# Substitutions in a minibinder against an Onchocercidae TPR protein

The target was a TPR_REGION domain-containing protein from Onchocercidae, or possibly one domain of it.

Target sequence: MEWRNELDLYESGLQVCPNNAKIHYNIAKIMADNGDINRATVNYINALRLNPTYENAMNNLANIYLKYDRNIEAEQLLRKAIKIRPSFAAAWMNLGLAQLAQKRYKVNI

Starting binder sequence: MAKFFENLSDEQEEGVALFFGELFKYFFKNYLGKSKEEKEKVKKELEEKKERLAKEYLDDSIKEEVEKTADEMMKDLEEEEKQ

Predicted complex (target, then binder):
Amino acid sequence: MEWRNELDLYESGLQVCPNNAKIHYNIAKIMADNGDINRATVNYINALRLNPTYENAMNNLANIYLKYDRNIEAEQLLRKAIKIRPSFAAAWMNLGLAQLAQKRYKVNI
Amino acid sequence: MAKFFENLSDEQEEGVALFFGELFKYFFKNYLGKSKEEKEKVKKELEEKKERLAKEYLDDSIKEEVEKTADEMMKDLEEEEKQ
Repeated sequence: MEWRNELDLYESGLQVCPNNAKIHYNIAKIMADNGDINRATVNYINALRLNPTYENAMNNLANIYLKYDRNIEAEQLLRKAIKIRPSFAAAWMNLGLAQLAQKRYKVNI
Repeated sequence: MAKFFENLSDEQEEGVALFFGELFKYFFKNYLGKSKEEKEKVKKELEEKKERLAKEYLDDSIKEEVEKTADEMMKDLEEEEKQ
């Protein structure tokens, strides 16, 4: 119930500031945490449309892509996120997982 | 730190990603969120795994800085756990 109150707050903020990438990011994070992956994906994409260098949104969208075996798309986002913030531990971890799933497992098993 | 990771070759970047991927998969599974006693029991194995992964995936020119960064990341993650 508390997450719905927080969601309502962000959605109200979006009506006032519809071009705020962070509001979309926060909505996406709430949706992902509560299992609505479709809405999470849409909102991470909207956050990236509004702020193309939003490395946290890149990482979280890539994490969704990894769960659905979209490893190449995940890797592309993660390489961008790392270029923006090279100390981003979660993005490096997810990049390694993406590479293991697509290239290292296929080549080296 | 930003300049160091921005200047990696594609091959070095792949090695760094594989190093972090395997290291942090182990760290999250076996260390983070565990009791103080269990963390102490695993701490030596975690350090040995980091060193082995560095030897496997990292060339000598980047090994020290990448390992230092991993240590800092693990320390930061553990501090967040306490909060």

Every structure and every change in binding described here was computed, not measured in a laboratory.

## Step 1. Tyr26Phe

The substitution Tyr26Phe, in the binder's second helix, was predicted to diminish binding. Tyr26 had made no consistent contact with the target, and phenylalanine differs from it only in lacking a hydroxyl group, yet the variant could not be placed on the target with confidence. The contacts did not explain this result. The starting sequence remained the working design.

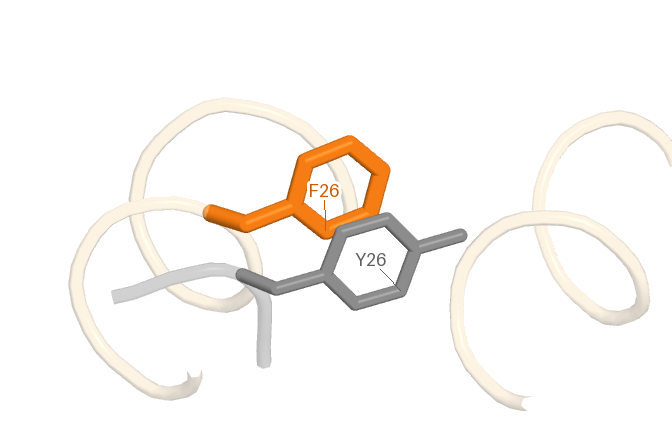
Tyr26Phe, with the old side chain in gray and the new one in orange; target residues are blue in close-ups, but none is near enough to appear here. Throughout, dashed lines are the polar contacts of just the one model drawn; some don't hold up in repeat predictions, and the text doesn't count them.

## Step 2. Ala17Leu

Ala17Leu, also in the second helix, was predicted to boost binding. Alanine had rested against Trp92 and Leu95 on a helical stretch of the target. Leucine kept those contacts and also reached the target's Gln99. Residues three or four apart share a face of a helix, so the longer, branched side chain probably covered more of a surface that a methyl group had left partly open. Leu17 was carried forward.

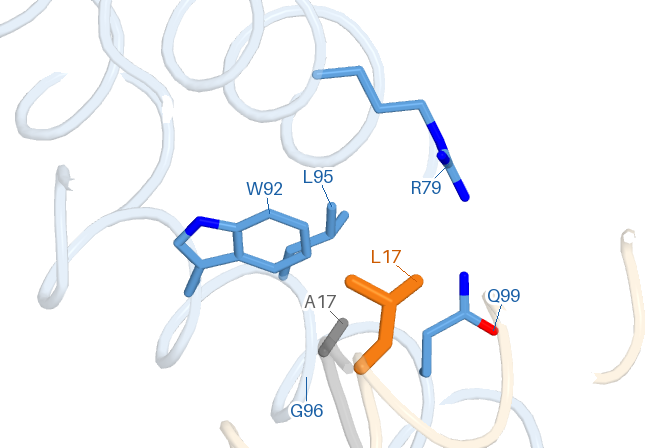
Ala17Leu beside target residues Arg79, Trp92, Leu95, Gly96 and Gln99.

## Step 3. Ala2Ser + Phe28Ala

The pair Ala2Ser + Phe28Ala, in the first and second helices respectively, was predicted to stabilize the complex greatly. Ser2 lay against Pro86 in a target loop, as alanine had. Phe28 had touched the target's Met93, whereas Ala28 had no lasting partner.

Other contacts changed too. The binder's Glu22 gained a salt bridge to target Arg104, and its Leu77 met target Ala90, although its Lys25 also came near the like charge of Arg104. Binder Phe24 left target Ala89, and binder Met73 left target Ser87. Removing the bulky ring may have let the helices settle differently, but neither substitution was tested alone, so the credit belonged to the pair. Both entered the working design.

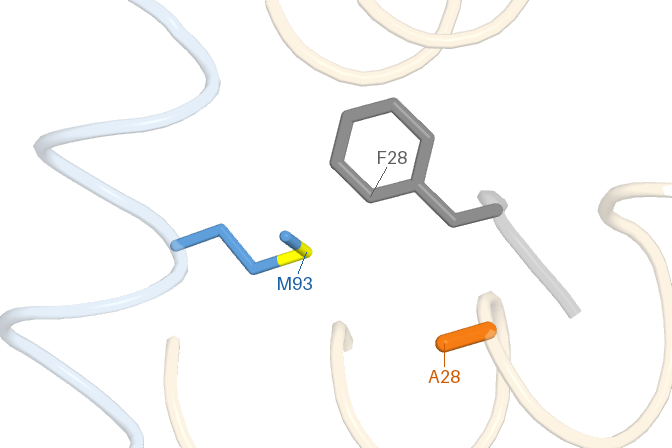
Phe28Ala with the target's Met93.

## Step 4. Leu17Ala

Leu17Ala restored the original residue at this position and made the design far less likely to bind, by the model. Leucine had lain across the target's Trp92, Leu95 and Gln99; with alanine, no reliable binding arrangement emerged. The result agreed with step 2 and suggested that the rearranged interface relied on the nonpolar bulk of leucine. Leu17 was retained.

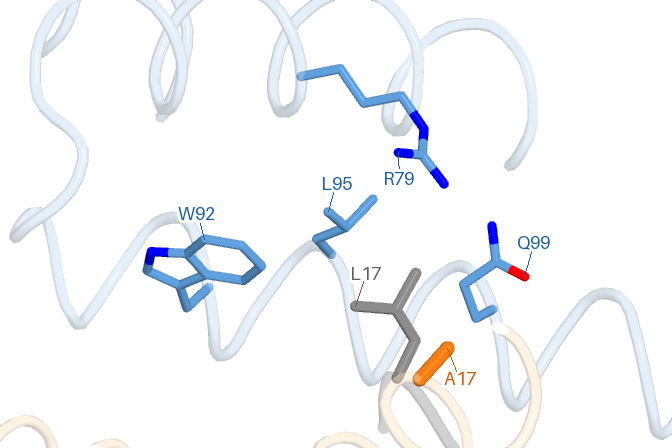
Leu17Ala laid onto the earlier design's pose, with target residues Arg79, Trp92, Leu95 and Gln99.

## Step 5. Leu17Ala + Ala28Phe

The double reversion Leu17Ala + Ala28Phe was predicted to be severely damaging. It removed the leucine that covered the target's Trp92, Leu95 and Gln99 and returned a ring to a position where alanine had no regular contact. The model could not settle on a placement for this variant. Phe28 evidently did not make up for the missing leucine, though its own effect could not be separated out. Neither reversion was kept.

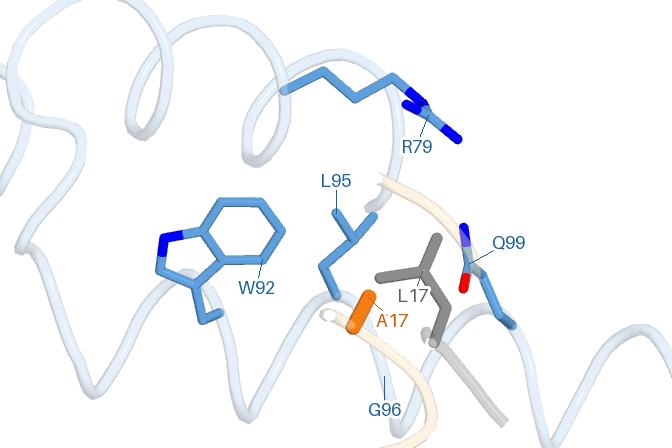
The Leu17Ala substitution of this pair, among target residues Arg79, Trp92, Leu95, Gly96 and Gln99.

## Step 6. Glu13Ile + Leu17Ala

Glu13Ile + Leu17Ala altered neighboring turns of the second helix and was predicted to destabilize the complex sharply. In the working design, Glu13 formed a salt bridge with the target's Arg79, next to the patch occupied by Leu17. The variant lacked both the charge and the leucine, and its position on the target was uncertain. Because Leu17Ala was already so costly alone, this step said little about Glu13. The working design was unchanged.

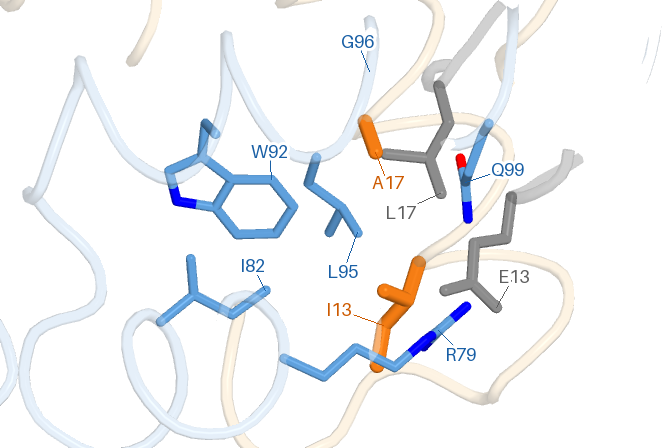
Glu13Ile + Leu17Ala with target residues Arg79, Ile82, Trp92, Leu95, Gly96 and Gln99.

## Step 7. Glu13Ile

Made by itself, Glu13Ile was predicted to diminish binding greatly. The salt bridge to target Arg79 disappeared, and isoleucine only grazed target Trp92. In the binder's fourth helix, Leu77 also lost touch with the target's Ala89 and Ala90. A nonpolar side chain cannot pair with the charged group of arginine, and that pairing probably helped hold the whole binder in register. Glu13 stayed.

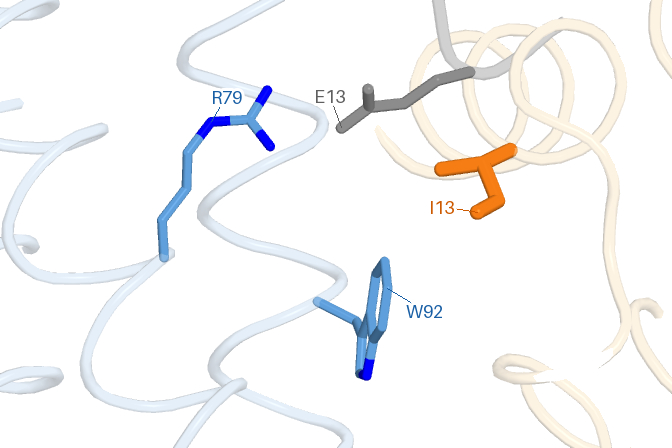
Glu13Ile near the target's Arg79 and Trp92.

## Step 8. Ser2Tyr

Near the start of the first helix, Ser2Tyr was predicted to be advantageous. Serine had touched only Pro86 of the target. Tyrosine preserved that contact and extended to Ser87 in the same loop and to Trp92 in the adjoining helix. Aromatic rings tend to sit well against proline and tryptophan, and the broader contact plausibly accounted for the gain. Tyr2 joined Leu17 and Ala28 in the working design.

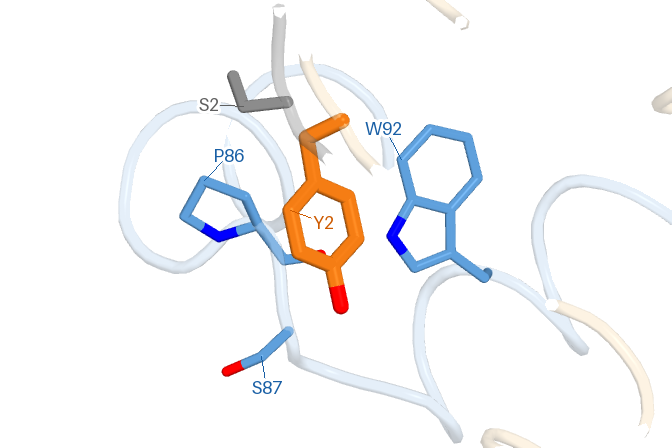
Ser2Tyr with target residues Pro86, Ser87 and Trp92.

## Step 9. Leu17Ala

Leu17Ala was next made in the design carrying Tyr2, where it was predicted to be highly damaging. Without the leucine that had spanned target Trp92, Leu95 and Gln99, the model found no convincing pose. Although Tyr2 also touched Trp92, it apparently could not stand in for packing farther along the target helix. The working design kept its leucine.

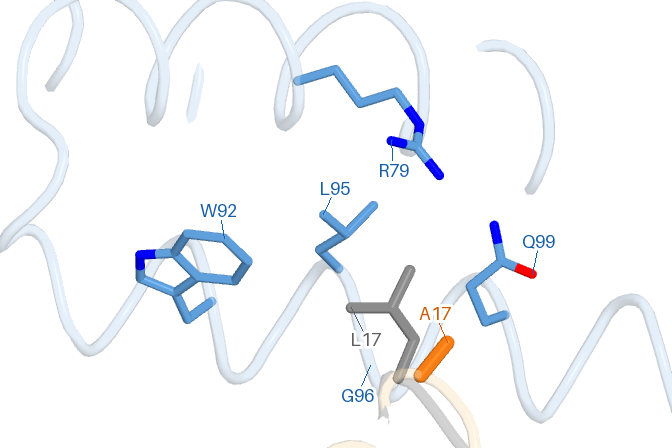
Leu17Ala overlaid on the earlier design's pose, near target residues Arg79, Trp92, Leu95, Gly96 and Gln99.

## Step 10. Glu13Ile

With Tyr2 present, Glu13Ile left the design much less likely to bind, by the model. The substitution removed the carboxylate that paired with target Arg79, and this time the binder could not be positioned with any certainty. A large penalty in both backgrounds strengthened the inference that the salt bridge anchored the interface. Glu13 was again retained.

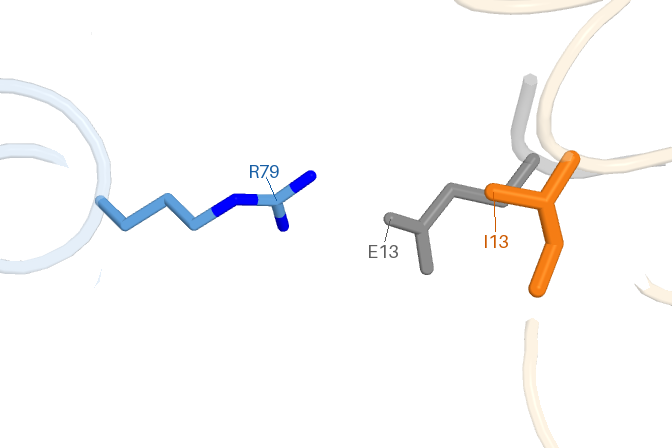
Glu13Ile superimposed on the earlier design's pose, with the target's Arg79.

## Step 11. Phe5Leu + Ala28Phe

Together, Phe5Leu + Ala28Phe were predicted to destabilize the complex strongly. In the first helix, Leu5 still touched target Trp92, as phenylalanine had. Phe28 reached the target's Ala89, Ala90 and Met93, where alanine had made no stable contact.

The contacts of binder Phe24 with target Ala89 and binder Met73 with target Ser87, lost in step 3, returned, and binder Lys25 moved from the vicinity of target Arg104 to Met93. Meanwhile, the binder's Leu18 parted from target Lys103, and its Glu22 from target Leu100. The ring at position 28 may have drawn the binder toward one end of the target helix at the expense of the other, but the loss of aromatic packing at position 5 could also have been responsible. New contacts at a substituted position were thus no guarantee of a better design. The pair was discarded.

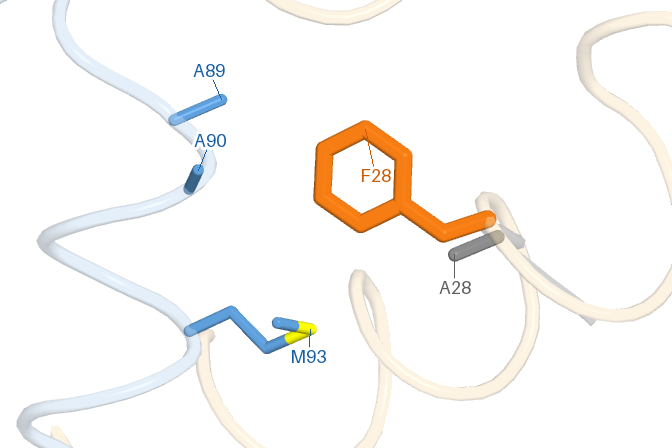
Ala28Phe with target residues Ala89, Ala90 and Met93, the old binder laid onto the new pose.

## Step 12. Leu18Ile

Leu18Ile exchanged a second-helix residue for its isomer and was predicted to diminish binding steeply. Leu18 had nestled against the target's Gln99, Leu100 and Lys103, whereas the variant yielded no trustworthy arrangement. Isoleucine branches closer to the backbone, which changes its shape and makes it somewhat less suited to a helix. Either property might have mattered, since size and nonpolar character were preserved. Leu18 remained in place.

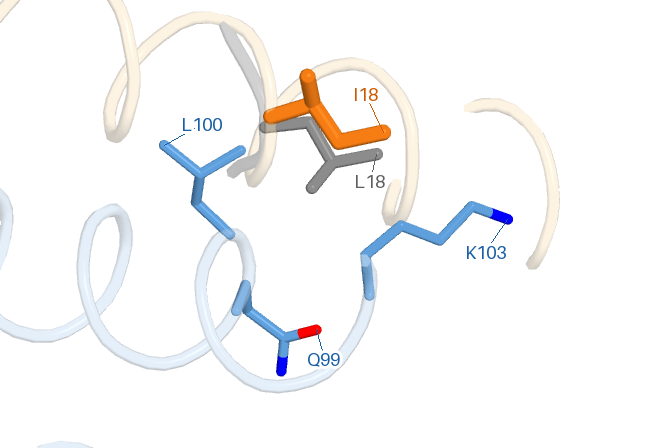
Leu18Ile laid onto the earlier design's pose, beside target residues Gln99, Leu100 and Lys103.

## Step 13. Glu80Met

Toward the end of the fourth helix, Glu80Met was predicted to be tolerated, with essentially no change in binding. Glutamate had merely brushed the target's Ala90, and methionine made no persistent contact. The position seemed too peripheral for a nonpolar side chain to find a useful partner. The substitution was not adopted.

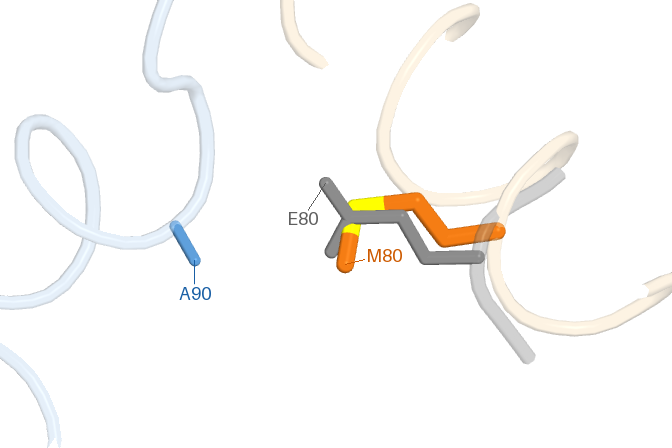
Glu80Met and the target's Ala90.

## Step 14. Glu14Tyr

Glu14Tyr, in the second helix, was predicted to leave binding about the same. Glutamate had formed a salt bridge with target Lys103. Tyrosine gave this up for glancing contact with the target's Gln99 and Lys103, while the binder's Met1 came to rest on target Pro86. Either this salt bridge contributed little or the new contacts offset its loss; unlike that of Glu13, it appeared replaceable. The working design kept Glu14.

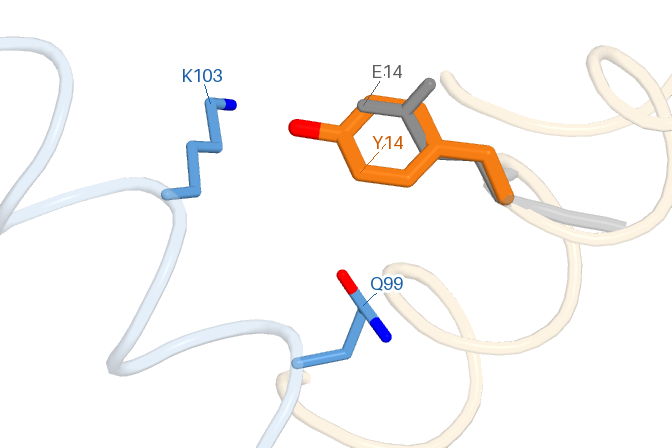
Glu14Tyr alongside target residues Gln99 and Lys103.

## Step 15. Glu22Asp

Glu22Asp shortened a second-helix side chain by one methylene group and was predicted to be very damaging. Like glutamate, aspartate touched target Leu100 and formed a salt bridge with target Arg104, so the contacts alone did not explain the penalty. The binder's pose shifted, however. One reading is that the shorter side chain could keep its partners only by pulling the binder into a poorer overall fit. Glu22 was preserved.

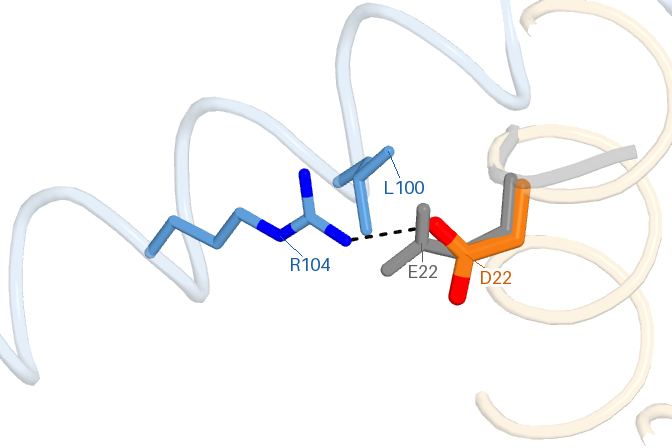
Glu22Asp with the target's Leu100 and Arg104.

## Step 16. Glu80Gln

Glu80Gln replaced an acid with its neutral amide and was predicted to neither stabilize nor destabilize the complex appreciably. The faint contact of glutamate with target Ala90 gave way to no sustained contact at all. As with methionine, removing the charge here seemed to matter little, and the working design was left as it stood.

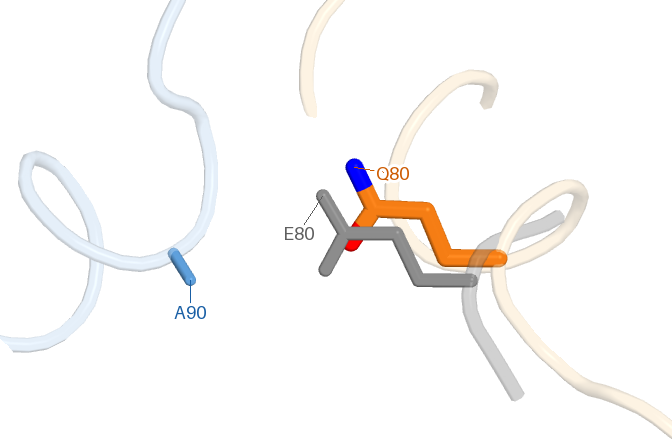
Glu80Gln shown with target residue Ala90.

## The final design and what the target favors

The best design was the one reached in step 8, which differed from the start by Ala2Tyr + Ala17Leu + Phe28Ala. By the model, it was far more likely to bind than the starting design, and its interface was predicted with confidence.

Final binder sequence: MYKFFENLSDEQEEGVLLFFGELFKYFAKNYLGKSKEEKEKVKKELEEKKERLAKEYLDDSIKEEVEKTADEMMKDLEEEEKQ

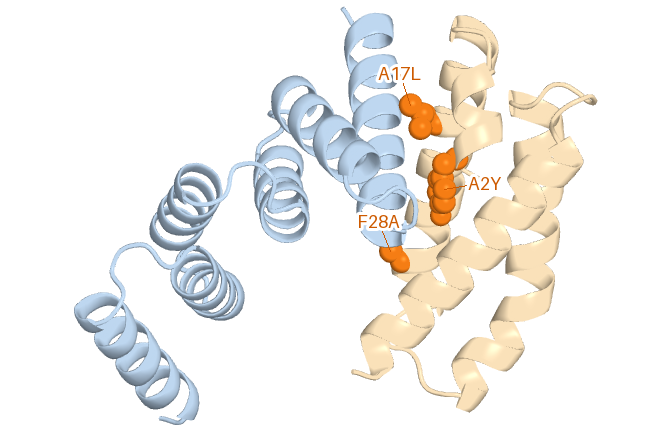
The whole final complex, with the target in pale blue, the binder in pale orange and the side chains that differ from the start as orange spheres.

The predictions favored broad nonpolar coverage of the target's Trp92 and its surroundings. At binder position 17 they preferred leucine to alanine in every background tested, and at position 2 they preferred tyrosine, which spanned the target's Pro86 loop and Trp92, to serine. Leu18 continued the packing toward target Leu100 and Lys103. The binder's Phe5, Phe20 and Met73 also bordered Trp92, and its Phe24 and Leu77 met target Met93, although the individual contributions of these residues were not tested.

On either side of this patch, the predictions favored a glutamate facing a target arginine: Glu13 for Arg79 and Glu22 for Arg104. They argued against isoleucine at position 13, and against even the conservative substitutions Glu22Asp and Leu18Ile. Alanine looked safer than phenylalanine at position 28, though that evidence came only from paired substitutions. Positions 14 and 80 accepted the replacements tried, with no predicted gain in binding.